# Designing a minibinder for the thioesterase YigI

The target is the medium/long-chain acyl-CoA thioesterase YigI from Alphaproteobacteria.

Target sequence: MVVKEEGPSGFQQLLGYRLTEWTEGQAVLELDMDHKHTNRAGVLHGGVLATLIDTACGFAATFCPLPGRVRRVVTLSLTTNFTGQARHGTLRAVAKKTGGGSRIVFCQADVVDEHGKLIASGQGSFRYRSGSEHPEGVAL

Starting binder: VSVEDLTPDERLEARALAQIFLDILRGEENGEGYGPVPYEDLTPDEQAAYREVRAARRERNLDDDEGIFDLAYEIAVRFIAAQ

Folding the sequences together gives this model.
């Protein structure tokens, strides 16, 4: 179980994804699909997939295990390719940091279903907020 | 300093920084916020690079996004190379 002192954002509370793995340069989010995540055809909404990719990448860039400390980024760009459909079950968004420098970082993420089927993939660029470029982050 | 002196990742960083500068410039021009990174979130050194973009854009009388981006990229490449 991953312990993170900072509470969920409003969007996280709305969508219900959770951080299940978090290490330097890597993160995994899980989402149990519910009716609210589907489009009119009963298929997982592309916007939910984009959110999972964006957020998983953000966590991969901001690993901060220190008590009372946090790292924050803002998304500069995000590209998402929708490669499969999902109608129910648990989704896993698996992200990794892929490159960058001190202030701007690049990440990639894949979203898979319970069977390992690729549902979406994406990549993004992110900029650390002031102080978050350091591994020790900033005070909560 | 030229693009050839940068690694592929550094080139991507320079492009991202150039877009940030263009967004800030357009925001100042239009009186509205543009993009996810405002001027005050830049480091002092980045702010200096941005001011160089603004001055050079004015001196060259550049008006189009493509021309301004190319200018901003030129300056961002030098900035990233100096890091």

Every structure and binding outcome here comes from prediction, with nothing measured.

## The first helix and the following loop

Problem: Is binding lost with aspartate 9 to glutamate, leucine 42 to glycine and glutamate 46 to tryptophan in the binder?

Solution: Yes, predicted binding declines, and no reliable pose emerges. Originally, Asp9 hydrogen-bonds to the backbone of target Gly100, while Leu42 grazes target Arg127 and Glu46 forms a salt bridge with it. Tryptophan cannot replace that charge, though any of the substitutions could be responsible.

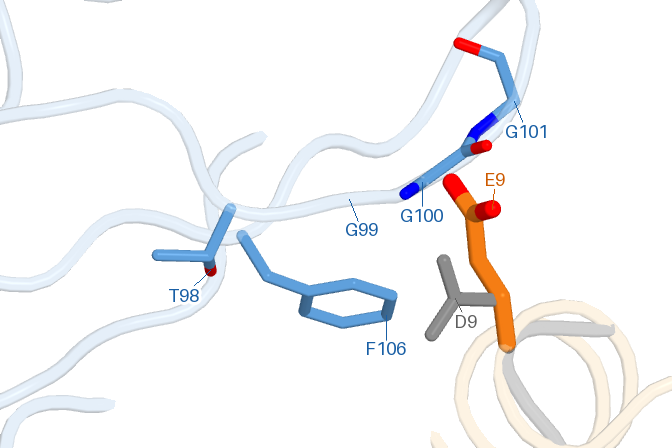
Aspartate 9 to glutamate, overlaid on the parent pose (old side chain gray, new orange), with target residues including Gly100 and Phe106 in blue. Each close-up shows one of several predicted models, with close polar atoms joined by dashes; the text goes by what most predictions agree on, which may be fewer bonds.

Problem: Before I order glutamate 13 to threonine, aspartate 41 to tyrosine and threonine 43 to aspartate, do they hurt binding?

Solution: Yes, predicted binding suffers, and the binder's placement becomes uncertain. Asp41's backbone had bonded to target Arg127, with Thr43 nearby. Glu13 had rested against target Gly100 and Phe106 and hydrogen-bonded to Gly101's backbone, a reach threonine may lack.

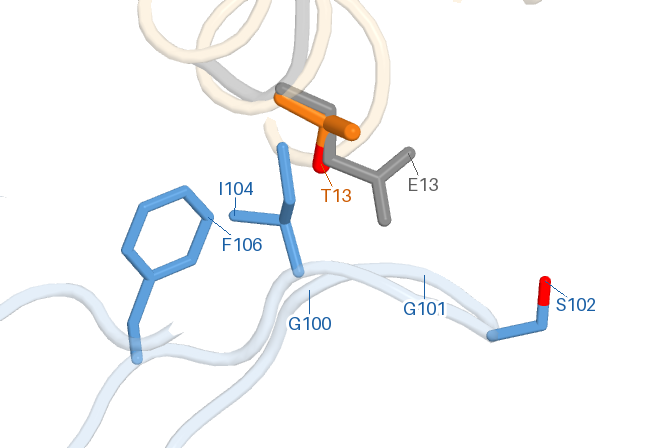
Glutamate 13 to threonine, beside target Gly100, Gly101 and Phe106.

Problem: If we changed alanine 16 to valine, would binding suffer?

Solution: Yes, it is expected to. Ala16 sits against target Ile104, where branched valine may be too bulky, although there is no dependable pose to confirm this.

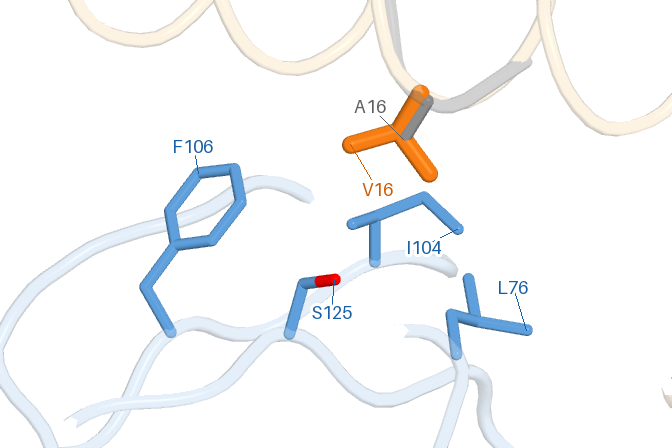
Alanine 16 to valine, near target Leu76, Ile104 and Phe106.

Problem: Is binding lost with leucine 12 to glutamine and leucine 17 to tyrosine?

Solution: No, predicted binding improves, and this design becomes the parent sequence. Gln12 keeps leucine's contact with target Phe106. Tyr17 settles against target Ile104, which Leu17 only brushed, while Ala16 loses its contact there. The broad ring plausibly covers this hydrophobic side chain better.

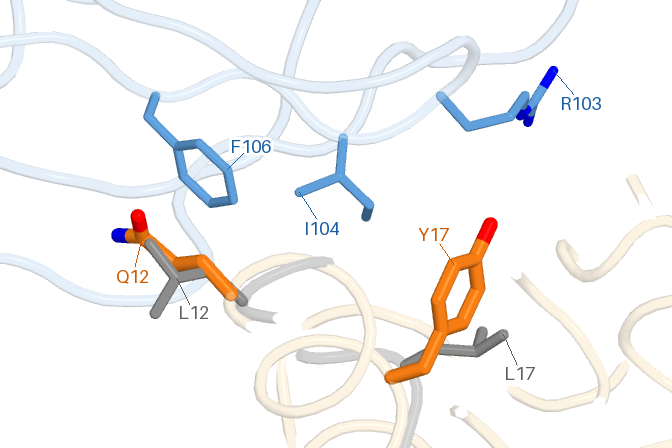
Leucine 12 to glutamine and leucine 17 to tyrosine, with target Ile104 and Phe106.

Problem: Before glutamine 12 to threonine, leucine 42 to alanine and glutamate 46 to arginine go on the order sheet, do they hurt?

Solution: Yes, predicted binding suffers badly, leaving no trustworthy pose. In the parent sequence, Gln12 contacts target Phe106, and Leu42 lies near the pairing of Glu46 with target Arg127. Arg46 would put like charges together, a likely contributor that this design does not isolate.

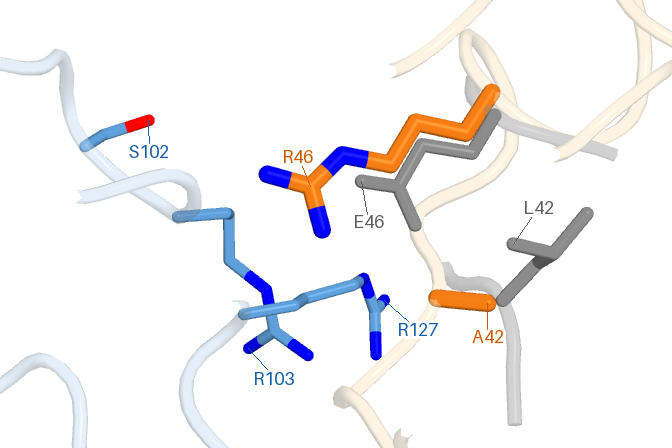
Glutamate 46 to arginine and leucine 42 to alanine, overlaid on the parent pose near target Arg103 and Arg127.

## The target's glycines and arginines

Problem: If we changed aspartate 9 to asparagine, would binding suffer?

Solution: No, predicted binding would improve greatly, so Asn9 joins the parent sequence. By now, Asp9 only skims the target around Gly100, whereas Asn9 nestles against that glycine and hydrogen-bonds to its backbone. A neutral amide that can donate hydrogen bonds may suit exposed backbone better than either acidic residue.

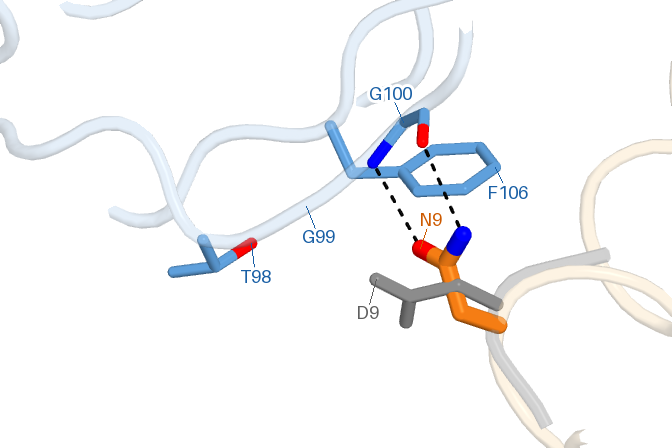
Aspartate 9 to asparagine, beside target Thr98, Gly99, Gly100 and Phe106.

Problem: Is binding lost with aspartate 41 to glutamate, threonine 43 to aspartate and arginine 51 to glutamate?

Solution: No, modelled binding improves, and all three enter the parent sequence. Glu41 keeps its backbone bond to target Arg127 and adds a salt bridge to Arg129. Where Thr43 hardly touched, Asp43 pairs with target Arg103 and Arg127 and hydrogen-bonds to Ser130, despite the target's like-charged Glu133 nearby. Glu51, like Arg51, makes no lasting contact.

Binder Asp45 and Glu46 also gain contacts with target Arg103, and Ala16 returns to target Ile104. Matching acids to arginines probably explains the gain. Asp43 appeared in an earlier, weaker design too, where its companions may have been the trouble.

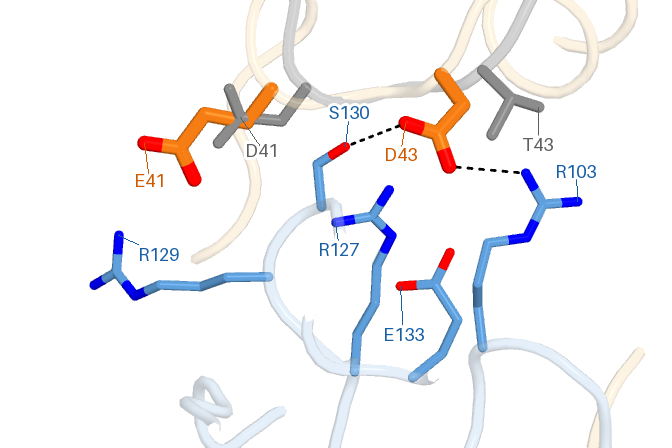
Threonine 43 to aspartate and aspartate 41 to glutamate, with target Arg103, Arg127 and Arg129.

Problem: Before I order aspartate 43 to valine, aspartate 45 to asparagine and glutamate 46 to tyrosine, do they hurt binding?

Solution: Yes, predicted binding drops sharply, with no convincing pose. Each acid had paired with target Arg103, and Asp43 and Glu46 with Arg127 too. Neutral replacements cannot make those salt bridges.

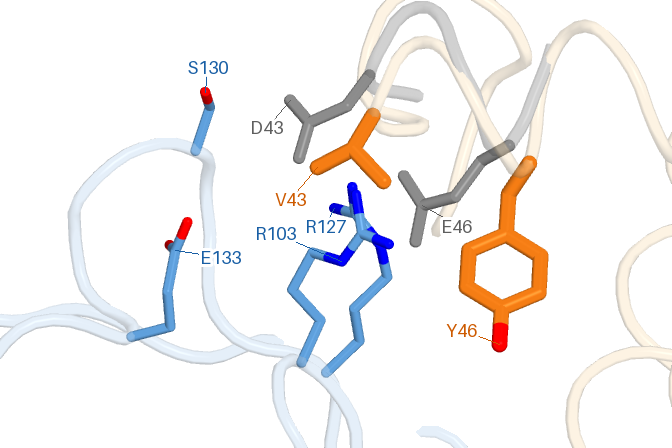
Aspartate 43 to valine and glutamate 46 to tyrosine, overlaid on the parent pose near target Arg103 and Arg127.

## The target's hydrophobic strand surface

Problem: If we changed tyrosine 17 to leucine, would binding suffer?

Solution: Yes, predicted binding would suffer greatly. Leucine scarcely reaches target Ile104. Binder Asp43 also loses target Arg127 and Ser130, and Asp45 loses target Arg103. This reversal isolates Tyr17 and suggests that it helps position the acidic patch.

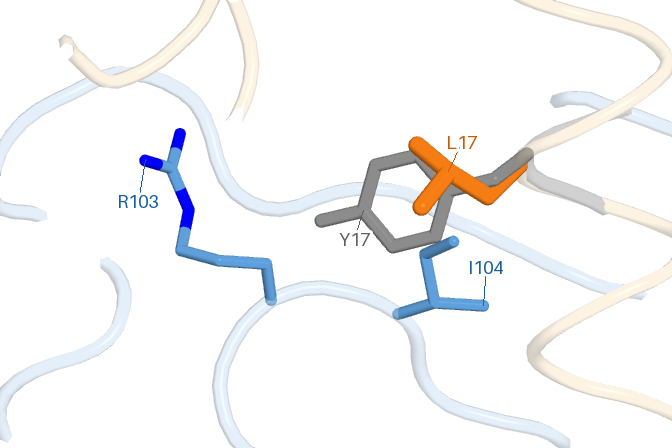
Tyrosine 17 to leucine, beside target Arg103 and Ile104.

Problem: Is binding lost with tyrosine 17 to isoleucine?

Solution: Yes, computed binding declines steeply. Isoleucine also just grazes target Ile104, and the same polar contacts disappear. Hydrophobicity without the ring's reach appears insufficient.

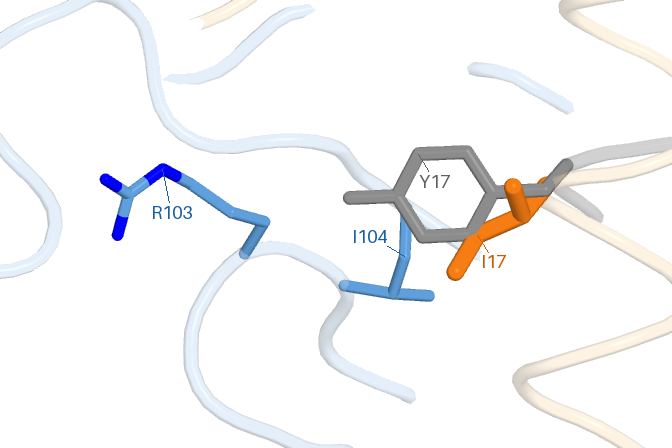
Tyrosine 17 to isoleucine, beside target Arg103 and Ile104.

Problem: Before I order glutamate 41 to tryptophan and aspartate 45 to glutamate, do they hurt?

Solution: Yes, predicted binding suffers. Trp41 keeps the backbone bond and lies against target Val74 and Arg129, but forfeits the salt bridge. Glu45 lets go of target Arg103, and Asp43 of target Arg127 and Ser130. The added packing apparently cannot repay those losses.

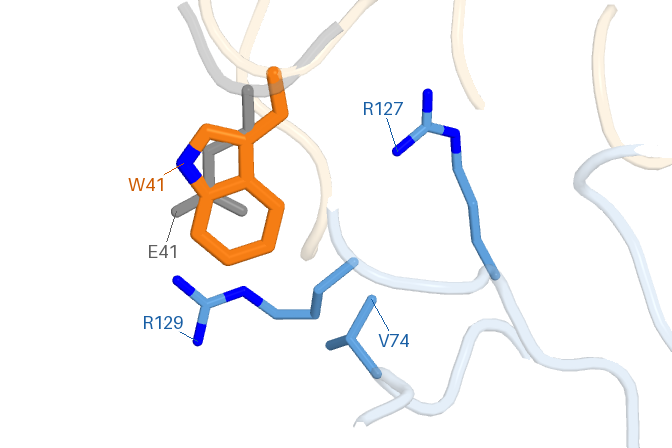
Glutamate 41 to tryptophan, with target Val74, Arg127 and Arg129.

Problem: If we changed proline 8 to alanine and tyrosine 17 to leucine, would binding suffer?

Solution: Yes, a large loss is predicted. Neither residue at position 8 holds onto the target. Leu17 again falls short on target Ile104, and Asp43 sheds contacts, although Pro36 gains one with target Val74. Losing tyrosine is probably explanation enough.

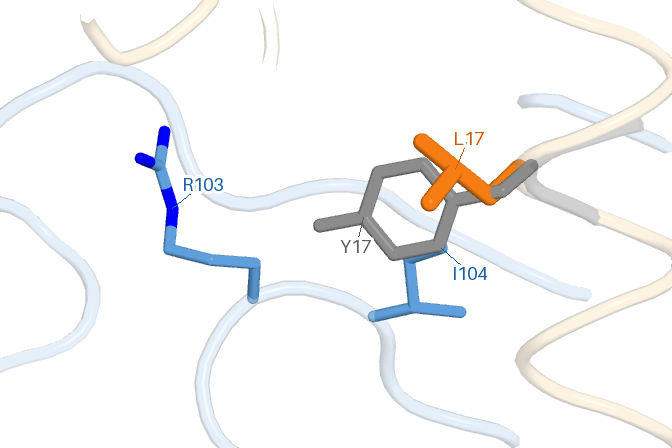
Tyrosine 17 to leucine in this paired design, with target Arg103 and Ile104.

## The binder's C-terminal region and the surface around target Arg127

Problem: Is binding lost with glutamine 83 to alanine?

Solution: Yes, predicted binding declines. Alanine gives up Gln83's hydrogen bond to target Ser102, and binder Glu13 loses target Gly100, Gly101 and Phe106. The terminal glutamine may help seat the first helix indirectly.

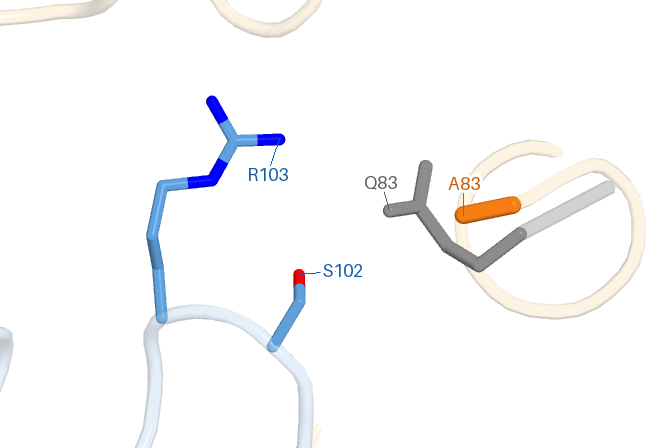
Glutamine 83 to alanine, near target Ser102 and Arg103.

Problem: Before isoleucine 20 to phenylalanine and glutamate 41 to tyrosine go on the order sheet, do they hurt?

Solution: Yes, modelled binding suffers heavily. Phe20 retains target Leu76 and reaches Arg127, while binder Val37 shifts from that arginine to target Val74. Tyr41 loses both the backbone bond to target Arg127 and the salt bridge to Arg129. Either substitution could be responsible.

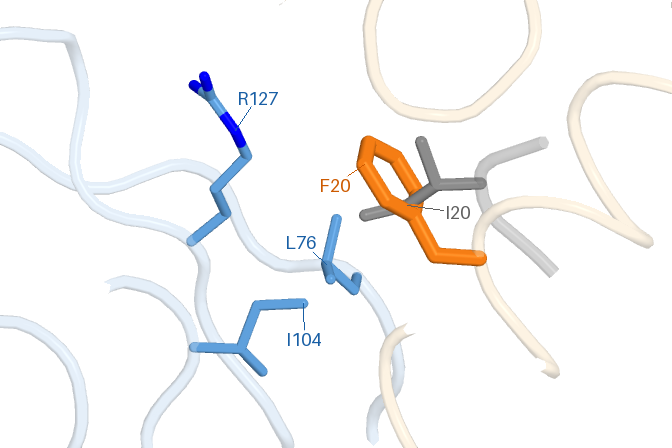
Isoleucine 20 to phenylalanine, with target Leu76, Ile104 and Arg127.

Problem: If we changed leucine 42 to phenylalanine and phenylalanine 79 to leucine, would binding suffer?

Solution: Yes, predicted binding would fall sharply. Position 42 still only brushes target Arg127, position 79 loses a faint contact with target Arg103, and Asp43's bridge to Arg127 breaks. These modest changes do not fully explain so large a loss.

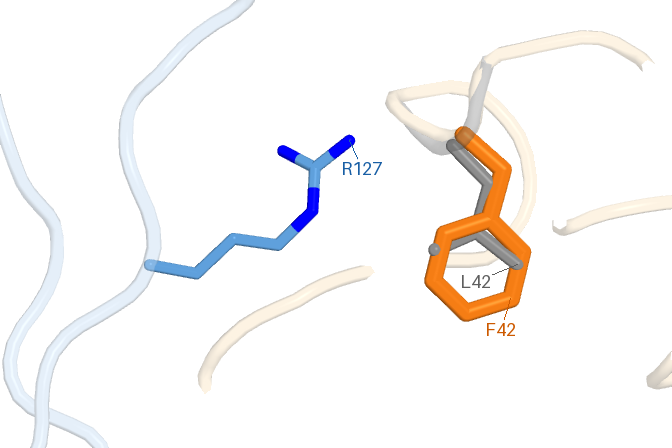
Leucine 42 to phenylalanine, beside target Arg127.

Problem: Is binding lost with leucine 62 to proline and tyrosine 73 to leucine?

Solution: No, predicted binding is roughly preserved, and the parent sequence stays unchanged. Neither position engages the target steadily, before or after. Gln83's bond to target Ser102 disappears, so that bond alone may not be essential.

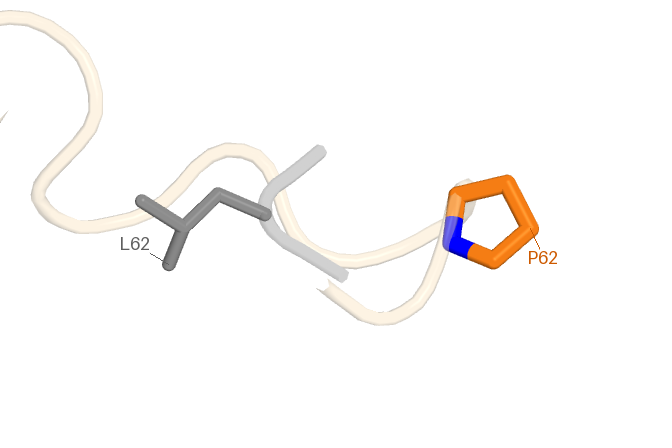
Leucine 62 to proline, with the parent overlaid on the new pose and no target residue close enough to draw.

Problem: Before I order aspartate 43 to glutamate and glutamine 83 to leucine, do they hurt?

Solution: Yes, computed binding suffers. Glu43 touches target Arg103 and still bonds to Ser130, but its salt bridges vanish, perhaps because the longer chain misplaces the charge. Leu83 merely skims target Ser102, and Glu13 loses packing, so the blame may be shared.

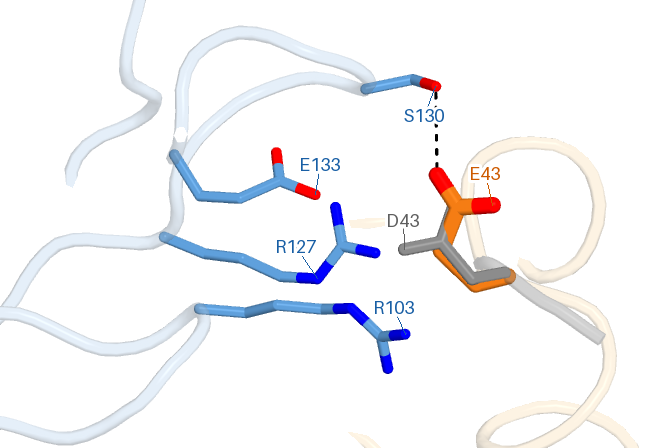
Aspartate 43 to glutamate, with target Arg103, Arg127 and Ser130.

Problem: If we changed leucine 42 to tryptophan, would binding suffer?

Solution: Yes, a large decline is expected. Tryptophan presses against target Arg127, which leucine only grazed, but the first helix trades partners. Asn9 and Glu13 lose their bonds to the target backbone at Gly100 and Gly101, while Gln12 and Glu13 bond to it at Gly100 and Ser102. The extra bulk may shift the whole binder.

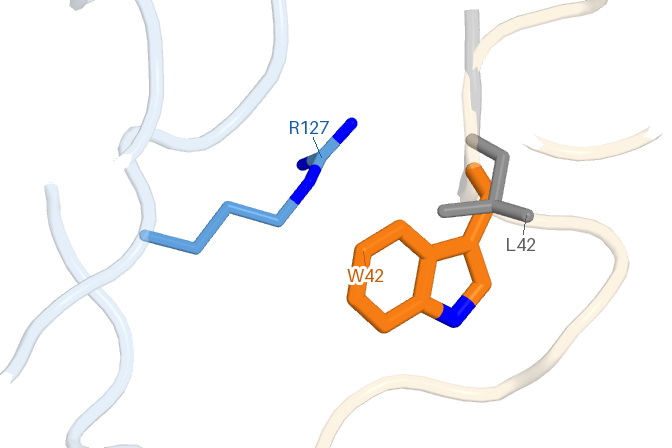
Leucine 42 to tryptophan, beside target Arg127.

Problem: Is binding lost with tyrosine 17 to glutamate and leucine 42 to phenylalanine?

Solution: Yes, predicted binding declines severely, and no reliable pose remains. A charge replaces the ring that covered hydrophobic target Ile104, and bulk is added near target Arg127. Both plausibly contribute.

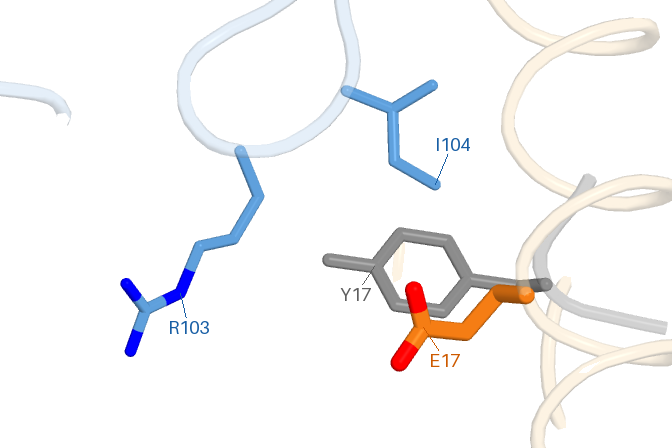
Tyrosine 17 to glutamate, near target Arg103 and Ile104.

## The whole interface

The best design is predicted to bind far better than the start. It combines aspartate 9 to asparagine, leucine 12 to glutamine, leucine 17 to tyrosine, aspartate 41 to glutamate, threonine 43 to aspartate and arginine 51 to glutamate.

Final binder: VSVEDLTPNERQEARAYAQIFLDILRGEENGEGYGPVPYEELDPDEQAAYEEVRAARRERNLDDDEGIFDLAYEIAVRFIAAQ

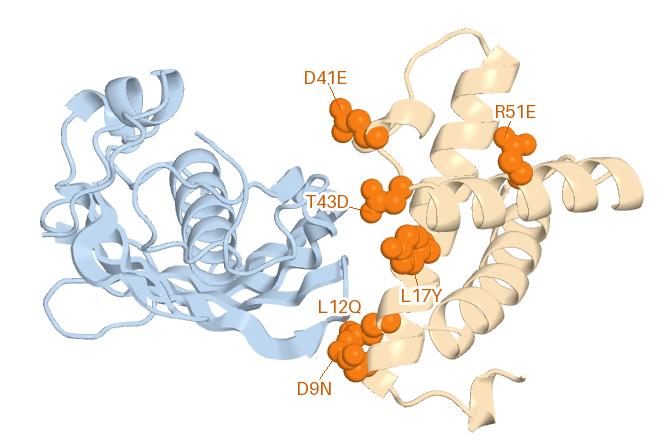
The final complex, with the target pale blue, the binder pale orange and the substituted side chains as orange spheres.

On the first helix, the predictions favor a neutral amide at position 9 and glutamate at 13 for the target's glycine backbone, with Gln12 against target Phe106. Small Ala16 and aromatic Tyr17 cover target Ile104, while nonpolar Ile20 and Pro36 meet target Leu76.

Opposite the target's Arg103, Arg127 and Arg129, they favor an acidic patch of Glu41, Asp43, Asp45 and Glu46, where length may matter as well as charge. Polar Gln83 is preferred near target Ser102.

The predictions argue against neutralizing that patch, removing the ring at 17, or adding bulk at 16 or 42. Designs that gain aromatic packing at the expense of the polar network are consistently predicted to bind worse.